Biochemist: The target is a bacterial pyridoxamine 5'-phosphate oxidase N-terminal domain-containing protein: MTLDPQVDHRLRTEQNLWLATVRPNGTPHLVAIWFVWVAEKIYLCTGGDSVKVRNLTQNPQVSLALEDGTRPIVIEGLARPIDHPPAAVVDEFQRKYAWNIAGDDTYTQVIEIEPKRIRA

The starting nanobody, numbered sequentially, is: QVQLQESGGGLEQAGDSLRLSCAASGLTSSVNAIGWFRQAPGKEREFVAYIIWSGGTTYYTNSVKGRFTISRDNAKNTVYLQMNSLKPEDTAVYYCARDYSPGFSWYAEDYDYWGQGTQVTVSS

Modelled complex:
């Protein structure tokens, strides 16, 4: 899938996405989170017992948005926990945030999000 | 094991300043996000301020913006909340807590380690 280079650039450079997940009782949960964009997927790294991980495990449908609503990028996608992030994902977290996620014993759950629609 | 301990609370007069400290131990990640929350009697905990170690990004609730400053000393593993121009409405137990992930959350439920709290009382 060919993506607009400006959208690709913003996904590689902007610090936060807002992540929407759905709680088991159907109510929304919305937080800002650090992310990387690798091989046309979004990756997060977080605590395995977090509300967002429990939510997406029960309902993998997520919505994501960059912070600037006057230049919107909205992503609808499917999230899943993964055990072994690709090396490119580890490298991109290191490049973007100076964060070695492979060596982190606190934030141990990587989430892979496959975009189904990107609206820009 | 992660432990957070607040200190520096006390009784102040309106207009005074106070600095709270949150001493952290057991933090092994190079990126941590710490929030301050407060709880007034009969109310739910509410978000006050937030800092990410890396890059020093900060967030504040509107009622404290311009009066409170969150900062960190990585060598001491300590987060500070400098509270200036105190108001009676700032009276609460103040808690520091660690976010489950770097980013930002208003929700107390997104924080996995909490301190025991320190009382701040502001008289008119």

Structural biologist: All the complexes are models, so structures and binding outcomes alike are predicted rather than measured.

Biochemist: The first trial is Y100H/G103F/D110F, in CDR3. What do those residues touch?

Structural biologist: Binder Y100 makes a backbone hydrogen bond with target G47 and rests against target D49 and S50. Binder G103 grazes target N16 and A32 through W34, while binder D110 hydrogen-bonds to target H29. The variant ranks far lower and cannot be placed reliably. Added bulk or the lost polar contact could be responsible.

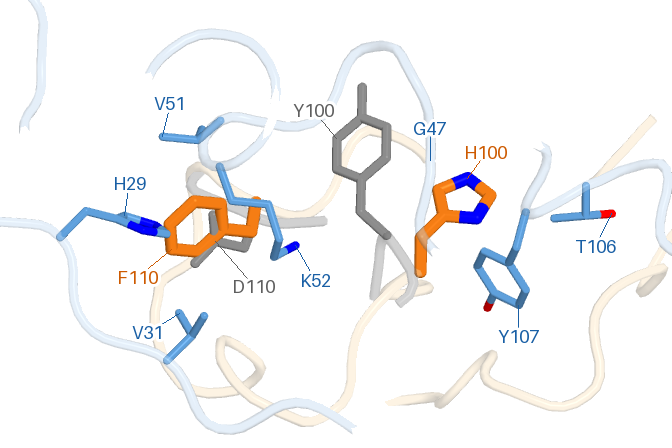
Y100H and D110F overlaid on the earlier pose near target H29, G47 and K52, with old side chains gray, new ones orange and the target blue. These views use one predicted model apiece and draw its polar contacts as dashes; some don't hold up in repeat predictions, and the text doesn't count them.

Biochemist: What about S29L/R98L/D99G?

Structural biologist: Binder S29, in CDR1, hydrogen-bonds to target D104 and touches target Y107. In CDR3, R98 skims target T106 and Y107, and the D99 backbone bonds to that tyrosine. The set is computed to be unfavorable. Glycine keeps the backbone bond, but the pose shifts and binder T28 loses its bonds to target D105 and T106. Leucine cannot replace serine's hydroxyl, which may contribute.

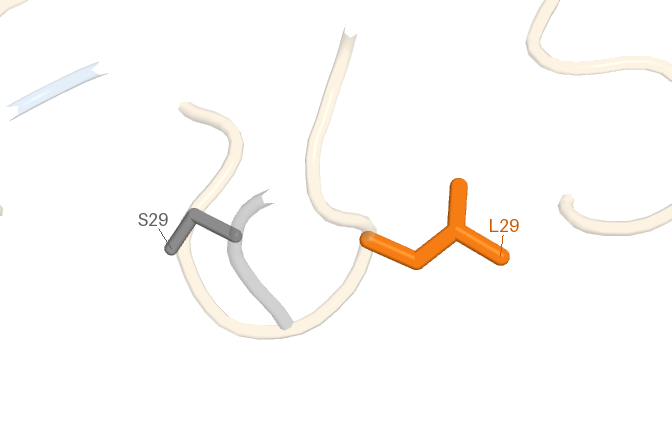
S29L, with the old binder overlaid on the new pose.

Biochemist: And Y100N/G103K, where the tyrosine lies by target S50 and the glycine by target N16?

Structural biologist: It ranks lower. Binder N100 adds hydrogen bonds to target T46 and K52, and K103 bonds to target N16. However, binder Y59 loses its own bond to that asparagine, and binder V31 leaves target W34. The new contacts may come at their neighbors' expense.

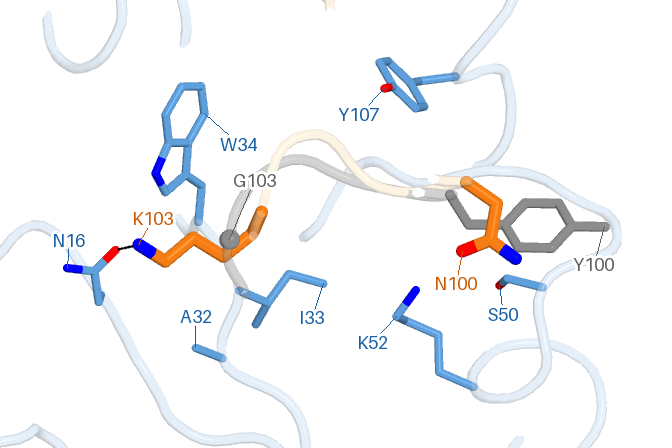
Y100N and G103K with target N16, W34, S50 and K52.

Biochemist: Suppose Y100N is paired with CDR1's N32H, whose asparagine only brushes target Y107.

Structural biologist: N32H/Y100N ranks higher and becomes the baseline. Binder N100 again bonds to target T46, G47 and K52, so a small amide plausibly suits this polar patch. The histidine makes little contact, though binder R98 now engages target T106 and Y107. Neither change can take sole credit.

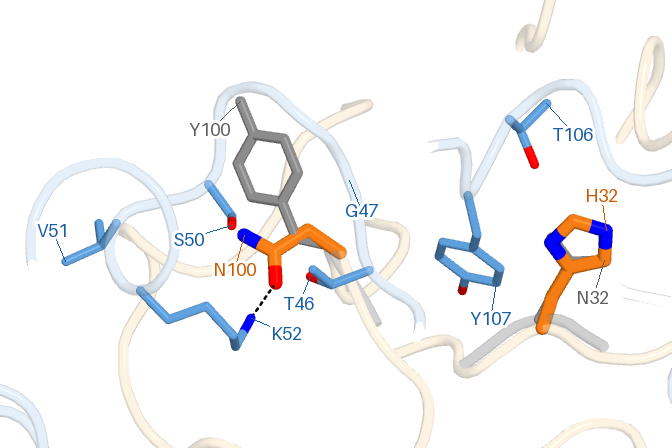
N32H and Y100N near target T46, G47, K52 and Y107.

Biochemist: G55N/W106F alters CDR2 and CDR3 residues with no consistent target contact. How does it fare?

Structural biologist: It is computed to be favorable, and both changes carry forward. Binder N55 just reaches target W34, and F106 stays clear. Binder T28 and S29 gain contacts around target T106, while R98 loses its hold and N100 its bond to target K52. Any benefit seems indirect.

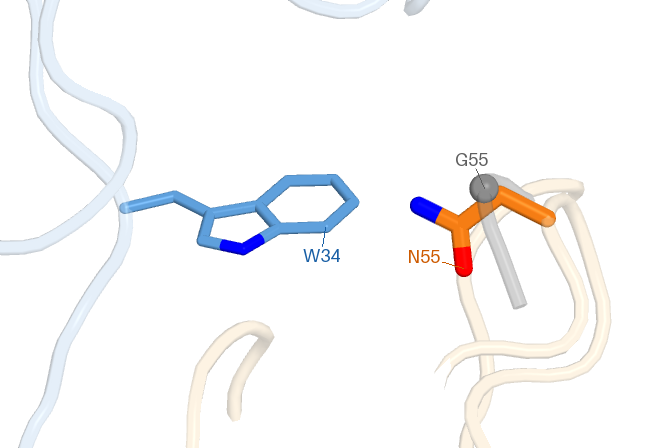
G55N beside target W34.

Biochemist: Take D99N/G103K. Binder D99 meets target Y107 through its backbone, and G103 lies lightly by target A32.

Structural biologist: This pair ranks below the baseline. Asparagine keeps the backbone bond, and lysine bonds to target N16 while lying along target A32 through W34. But binder P102 and F104 lose their backbone bonds with target W34 and A32, suggesting the loop struggles to accommodate the pair.

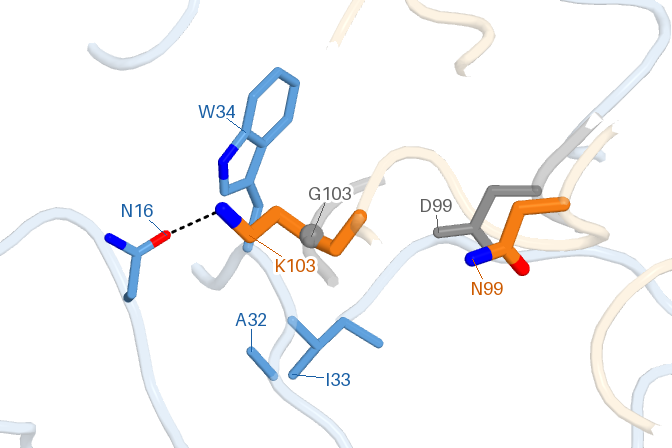
D99N and G103K with target N16, A32, I33 and W34.

Biochemist: What of A33G/D99N? That CDR1 alanine hardly touches target Y107.

Structural biologist: The ranking is essentially unchanged, so the baseline stays. Both positions keep their contacts. Binder S101 gains a hydrogen bond to target T46 while P102 loses its bond to target W34, perhaps an even trade.

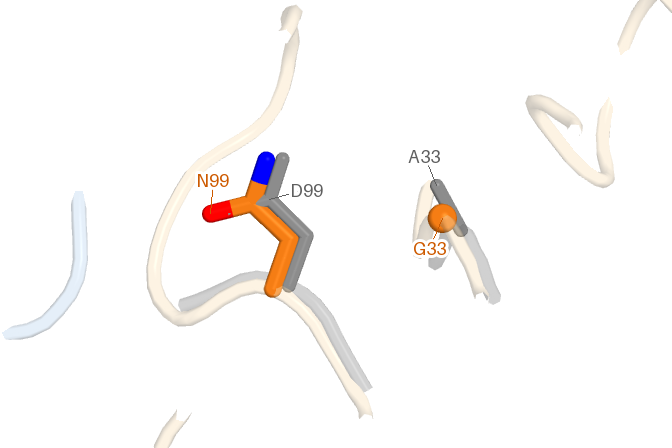
A33G and D99N, with no target residue close enough to draw.

Biochemist: In S101Y/D110P, the serine touches target T46 and bonds to target K52, and the aspartate bonds to target H29. What happens?

Structural biologist: It is computed to be strongly unfavorable, with no dependable pose. Tyrosine may be too large for the serine's place, and proline both removes a polar side chain and constrains the backbone. Either could disrupt CDR3.

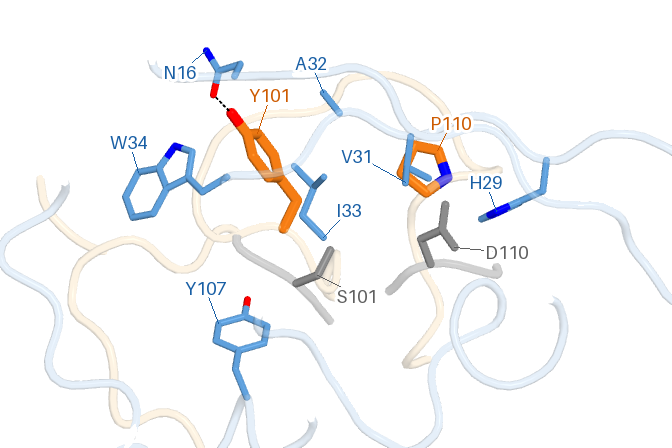
S101Y and D110P near target H29, V31, I33 and W34.

Biochemist: How about S29G/F104A?

Structural biologist: Binder S29 bonds to target D104 and nestles against target T106 and Y107. Binder F104 leans on target W18 and pairs its backbone with target A32. The variant ranks much lower. Both replacements retain only faint contact, and binder T28, V31 and S105 lose contacts too. Trimming probably removes support from both loops.

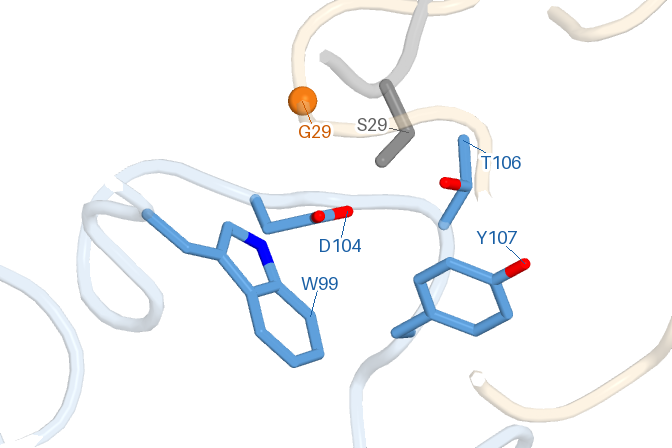
S29G with target W99, D104, T106 and Y107.

Biochemist: T57N/D99N/G103K adds a CDR2 threonine, currently without stable contact, to the positions by target Y107 and N16. Where does it rank?

Structural biologist: Lower than the baseline. Binder N57 finds no partner. Lysine again reaches target N16, but binder S101 loses its contacts with target T46 and K52, and P102 its bond to target W34. The CDR2 change apparently does little to offset this.

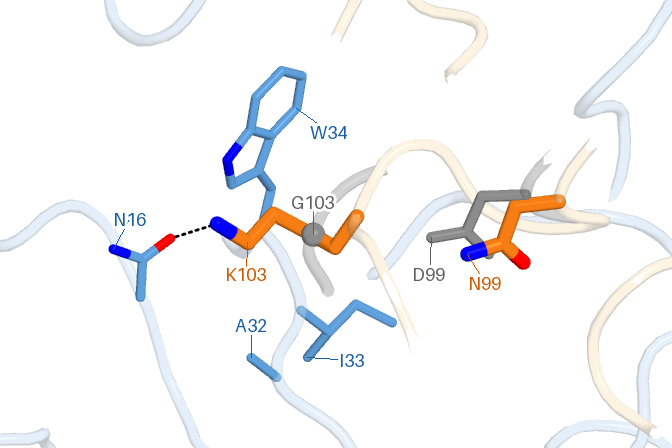
D99N and G103K from this variant, beside target N16 and A32 through W34.

Biochemist: And I52L/R98K/S101G? Binder I52 sits against target W34, R98 skims target T106 and Y107, and S101 contacts target T46 and K52.

Structural biologist: The combination is computed to be unfavorable. Leucine and lysine preserve much the same contacts, whereas glycine gives up the serine's packing and hydrogen bond. That makes S101G the likeliest cause, though it isn't isolated.

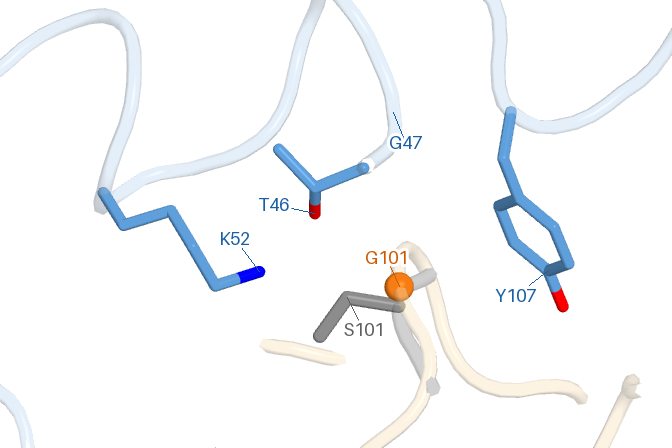
S101G near target T46, G47, K52 and Y107.

Biochemist: Consider A33G/D99N/G103K, with the first two beside target Y107 and the glycine grazing target N16 through to W34.

Structural biologist: Together they rank higher, giving a new baseline. Binder K103 bonds to target N16 and packs along target A32, I33 and W34. Binder H32 settles against target Y107, and S101 trades its bond to target K52 for one to target T46, although P102 loses its backbone bond.

A33G/D99N was neutral and D99N/G103K unfavorable, so the lysine helps here, but only with A33G present. Removing that methyl may give CDR3 room to adjust.

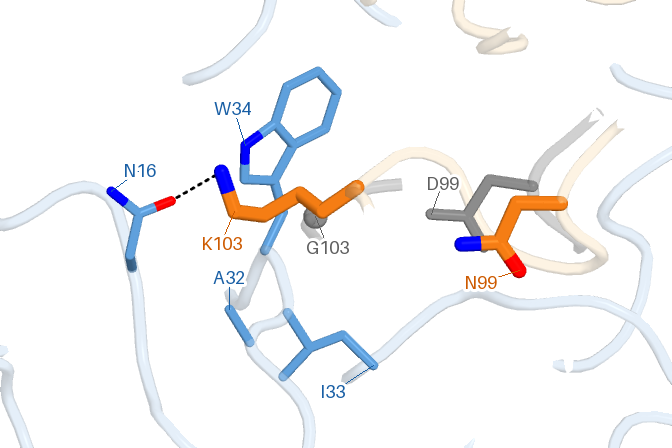
D99N and G103K from the variant containing A33G, with target N16, A32, I33 and W34.

Biochemist: What follows from S29Q/K103Y, replacing the residues bonded to target D104 and N16?

Structural biologist: It ranks far lower, and its placement is uncertain. Glutamine may be too long for the serine's site, and a rigid ring may fit poorly where a flexible lysine lay.

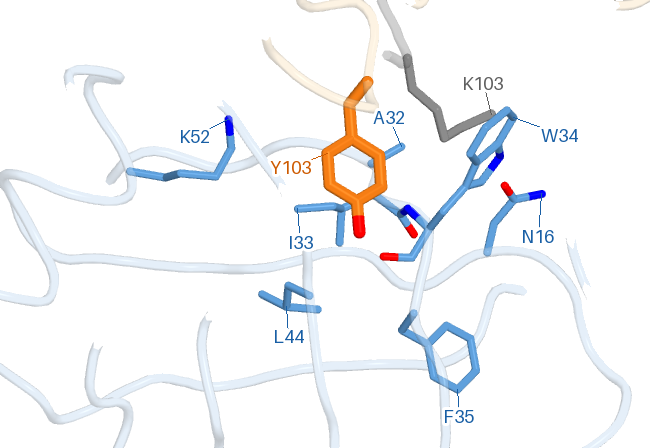
K103Y overlaid on the earlier pose, near target N16, A32, I33 and W34.

Biochemist: With S30R/F104N, the serine brushes target W99 and D104, and the phenylalanine now only grazes target A32. What is predicted?

Structural biologist: The pair is computed to be very unfavorable, yielding no trustworthy pose. Such light contacts don't explain that. Arginine might crowd CDR1, or the phenylalanine might help shape CDR3.

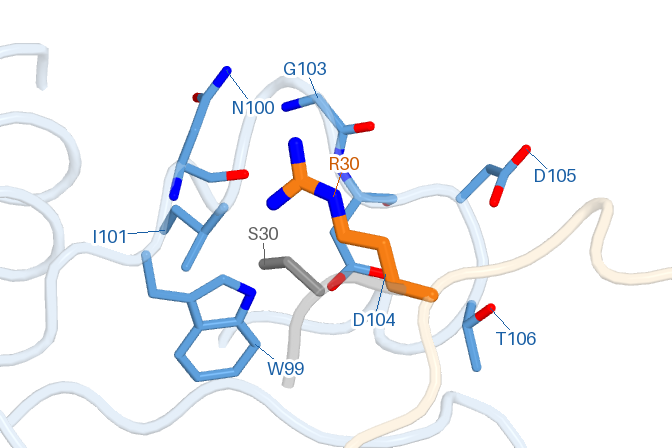
S30R overlaid on the earlier pose, near target W99, D104 and T106.

Biochemist: What about G33T/Y107R?

Structural biologist: Binder G33 has slight contact with target Y107. The binder's own Y107 lies across target H29, L30 and V31, hydrogen-bonding to the leucine's backbone. This variant ranks far lower, without a reliable pose. Arginine probably covers that strand less well than an aromatic ring, and threonine restores bulk where glycine had helped.

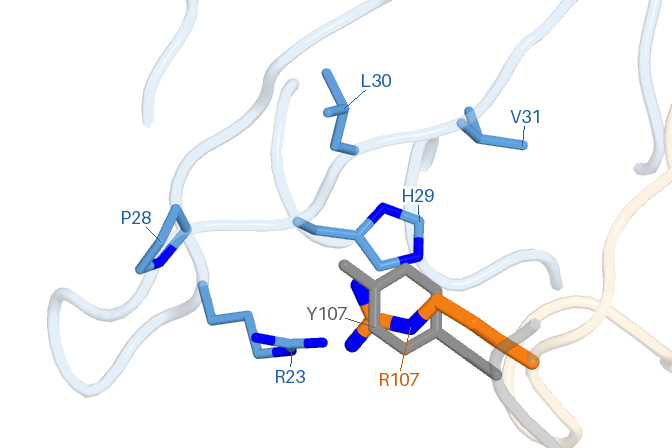
Y107R with target R23, H29, L30 and V31.

Biochemist: In S105Y/E109Q, the serine skims target V31, and the glutamate forms a salt bridge with target R23 while touching target V51. How does that rank?

Structural biologist: Much lower, and no convincing pose emerges. Glutamine removes the charge that complements the arginine, while tyrosine may crowd the strand. Their effects can't be separated.

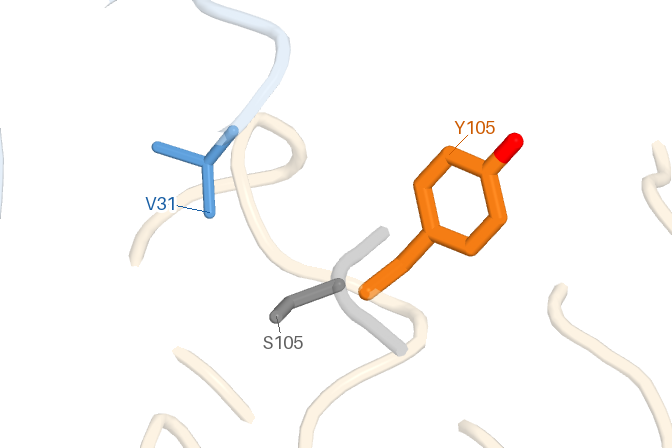
S105Y overlaid on the earlier pose, beside target V31.

Biochemist: And K103Y/E109F, changing the partners of target N16 and R23?

Structural biologist: It is computed to be strongly unfavorable. Both rings find packing, binder Y103 against target N16, A32 and W34, and F109 against target R23, H29 and V51. Yet the lysine's hydrogen bond and the salt bridge vanish, as does binder Y107's bond to target L30. Packing seems a poor substitute for these polar interactions.

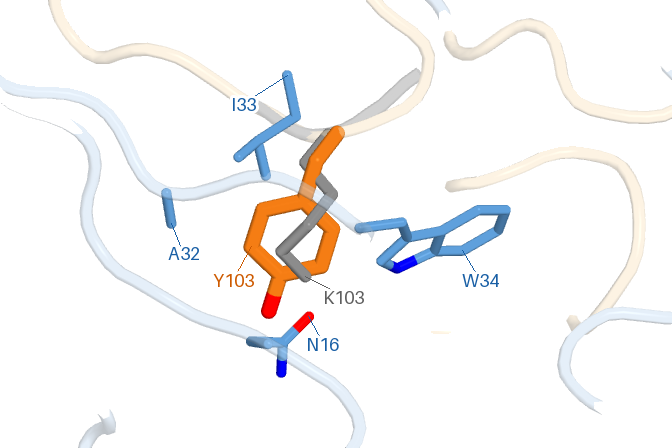
K103Y with target N16, A32, I33 and W34.

Biochemist: Which design is best overall?

Structural biologist: The one carrying N32H/A33G/G55N/D99N/Y100N/G103K/W106F. It ranks far higher than the start, with a confidently predicted interface: QVQLQESGGGLEQAGDSLRLSCAASGLTSSVHGIGWFRQAPGKEREFVAYIIWSNGTTYYTNSVKGRFTISRDNAKNTVYLQMNSLKPEDTAVYYCARNNSPKFSFYAEDYDYWGQGTQVTVSS

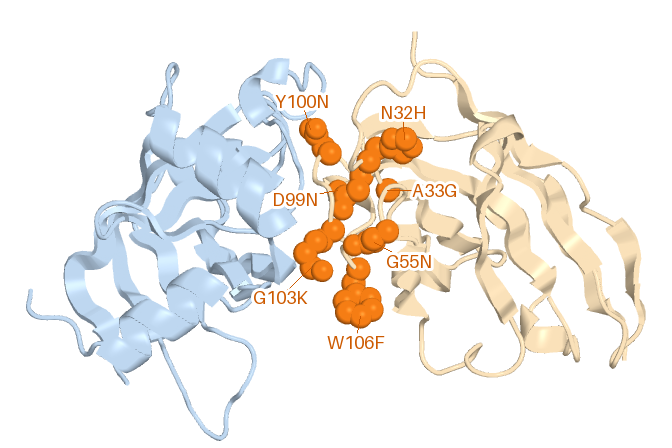
The final complex, with the target pale blue, the binder pale orange and changed side chains as orange spheres.

Biochemist: What does this target want from a binder?

Structural biologist: The predictions favor small hydroxyl side chains at binder 28 and 29, facing target D104 through T106, and nonpolar ones at binder 31, 52 and 102, around target W34. In CDR3, they favor compact polar residues at 100 and 101 by target T46, and lysine at 103 reaching target N16, provided binder 33 is glycine. Binder Y107 covers the target's H29 to V31 strand, with acidic E109 and D110 meeting target R23 and H29.

They disfavor variants with large rings at binder 101, 103 or 105, substitutions for S29 or F104, or loss of those acidic residues. Because the changes came in groups, these warnings are firmer for the combinations than for any single position.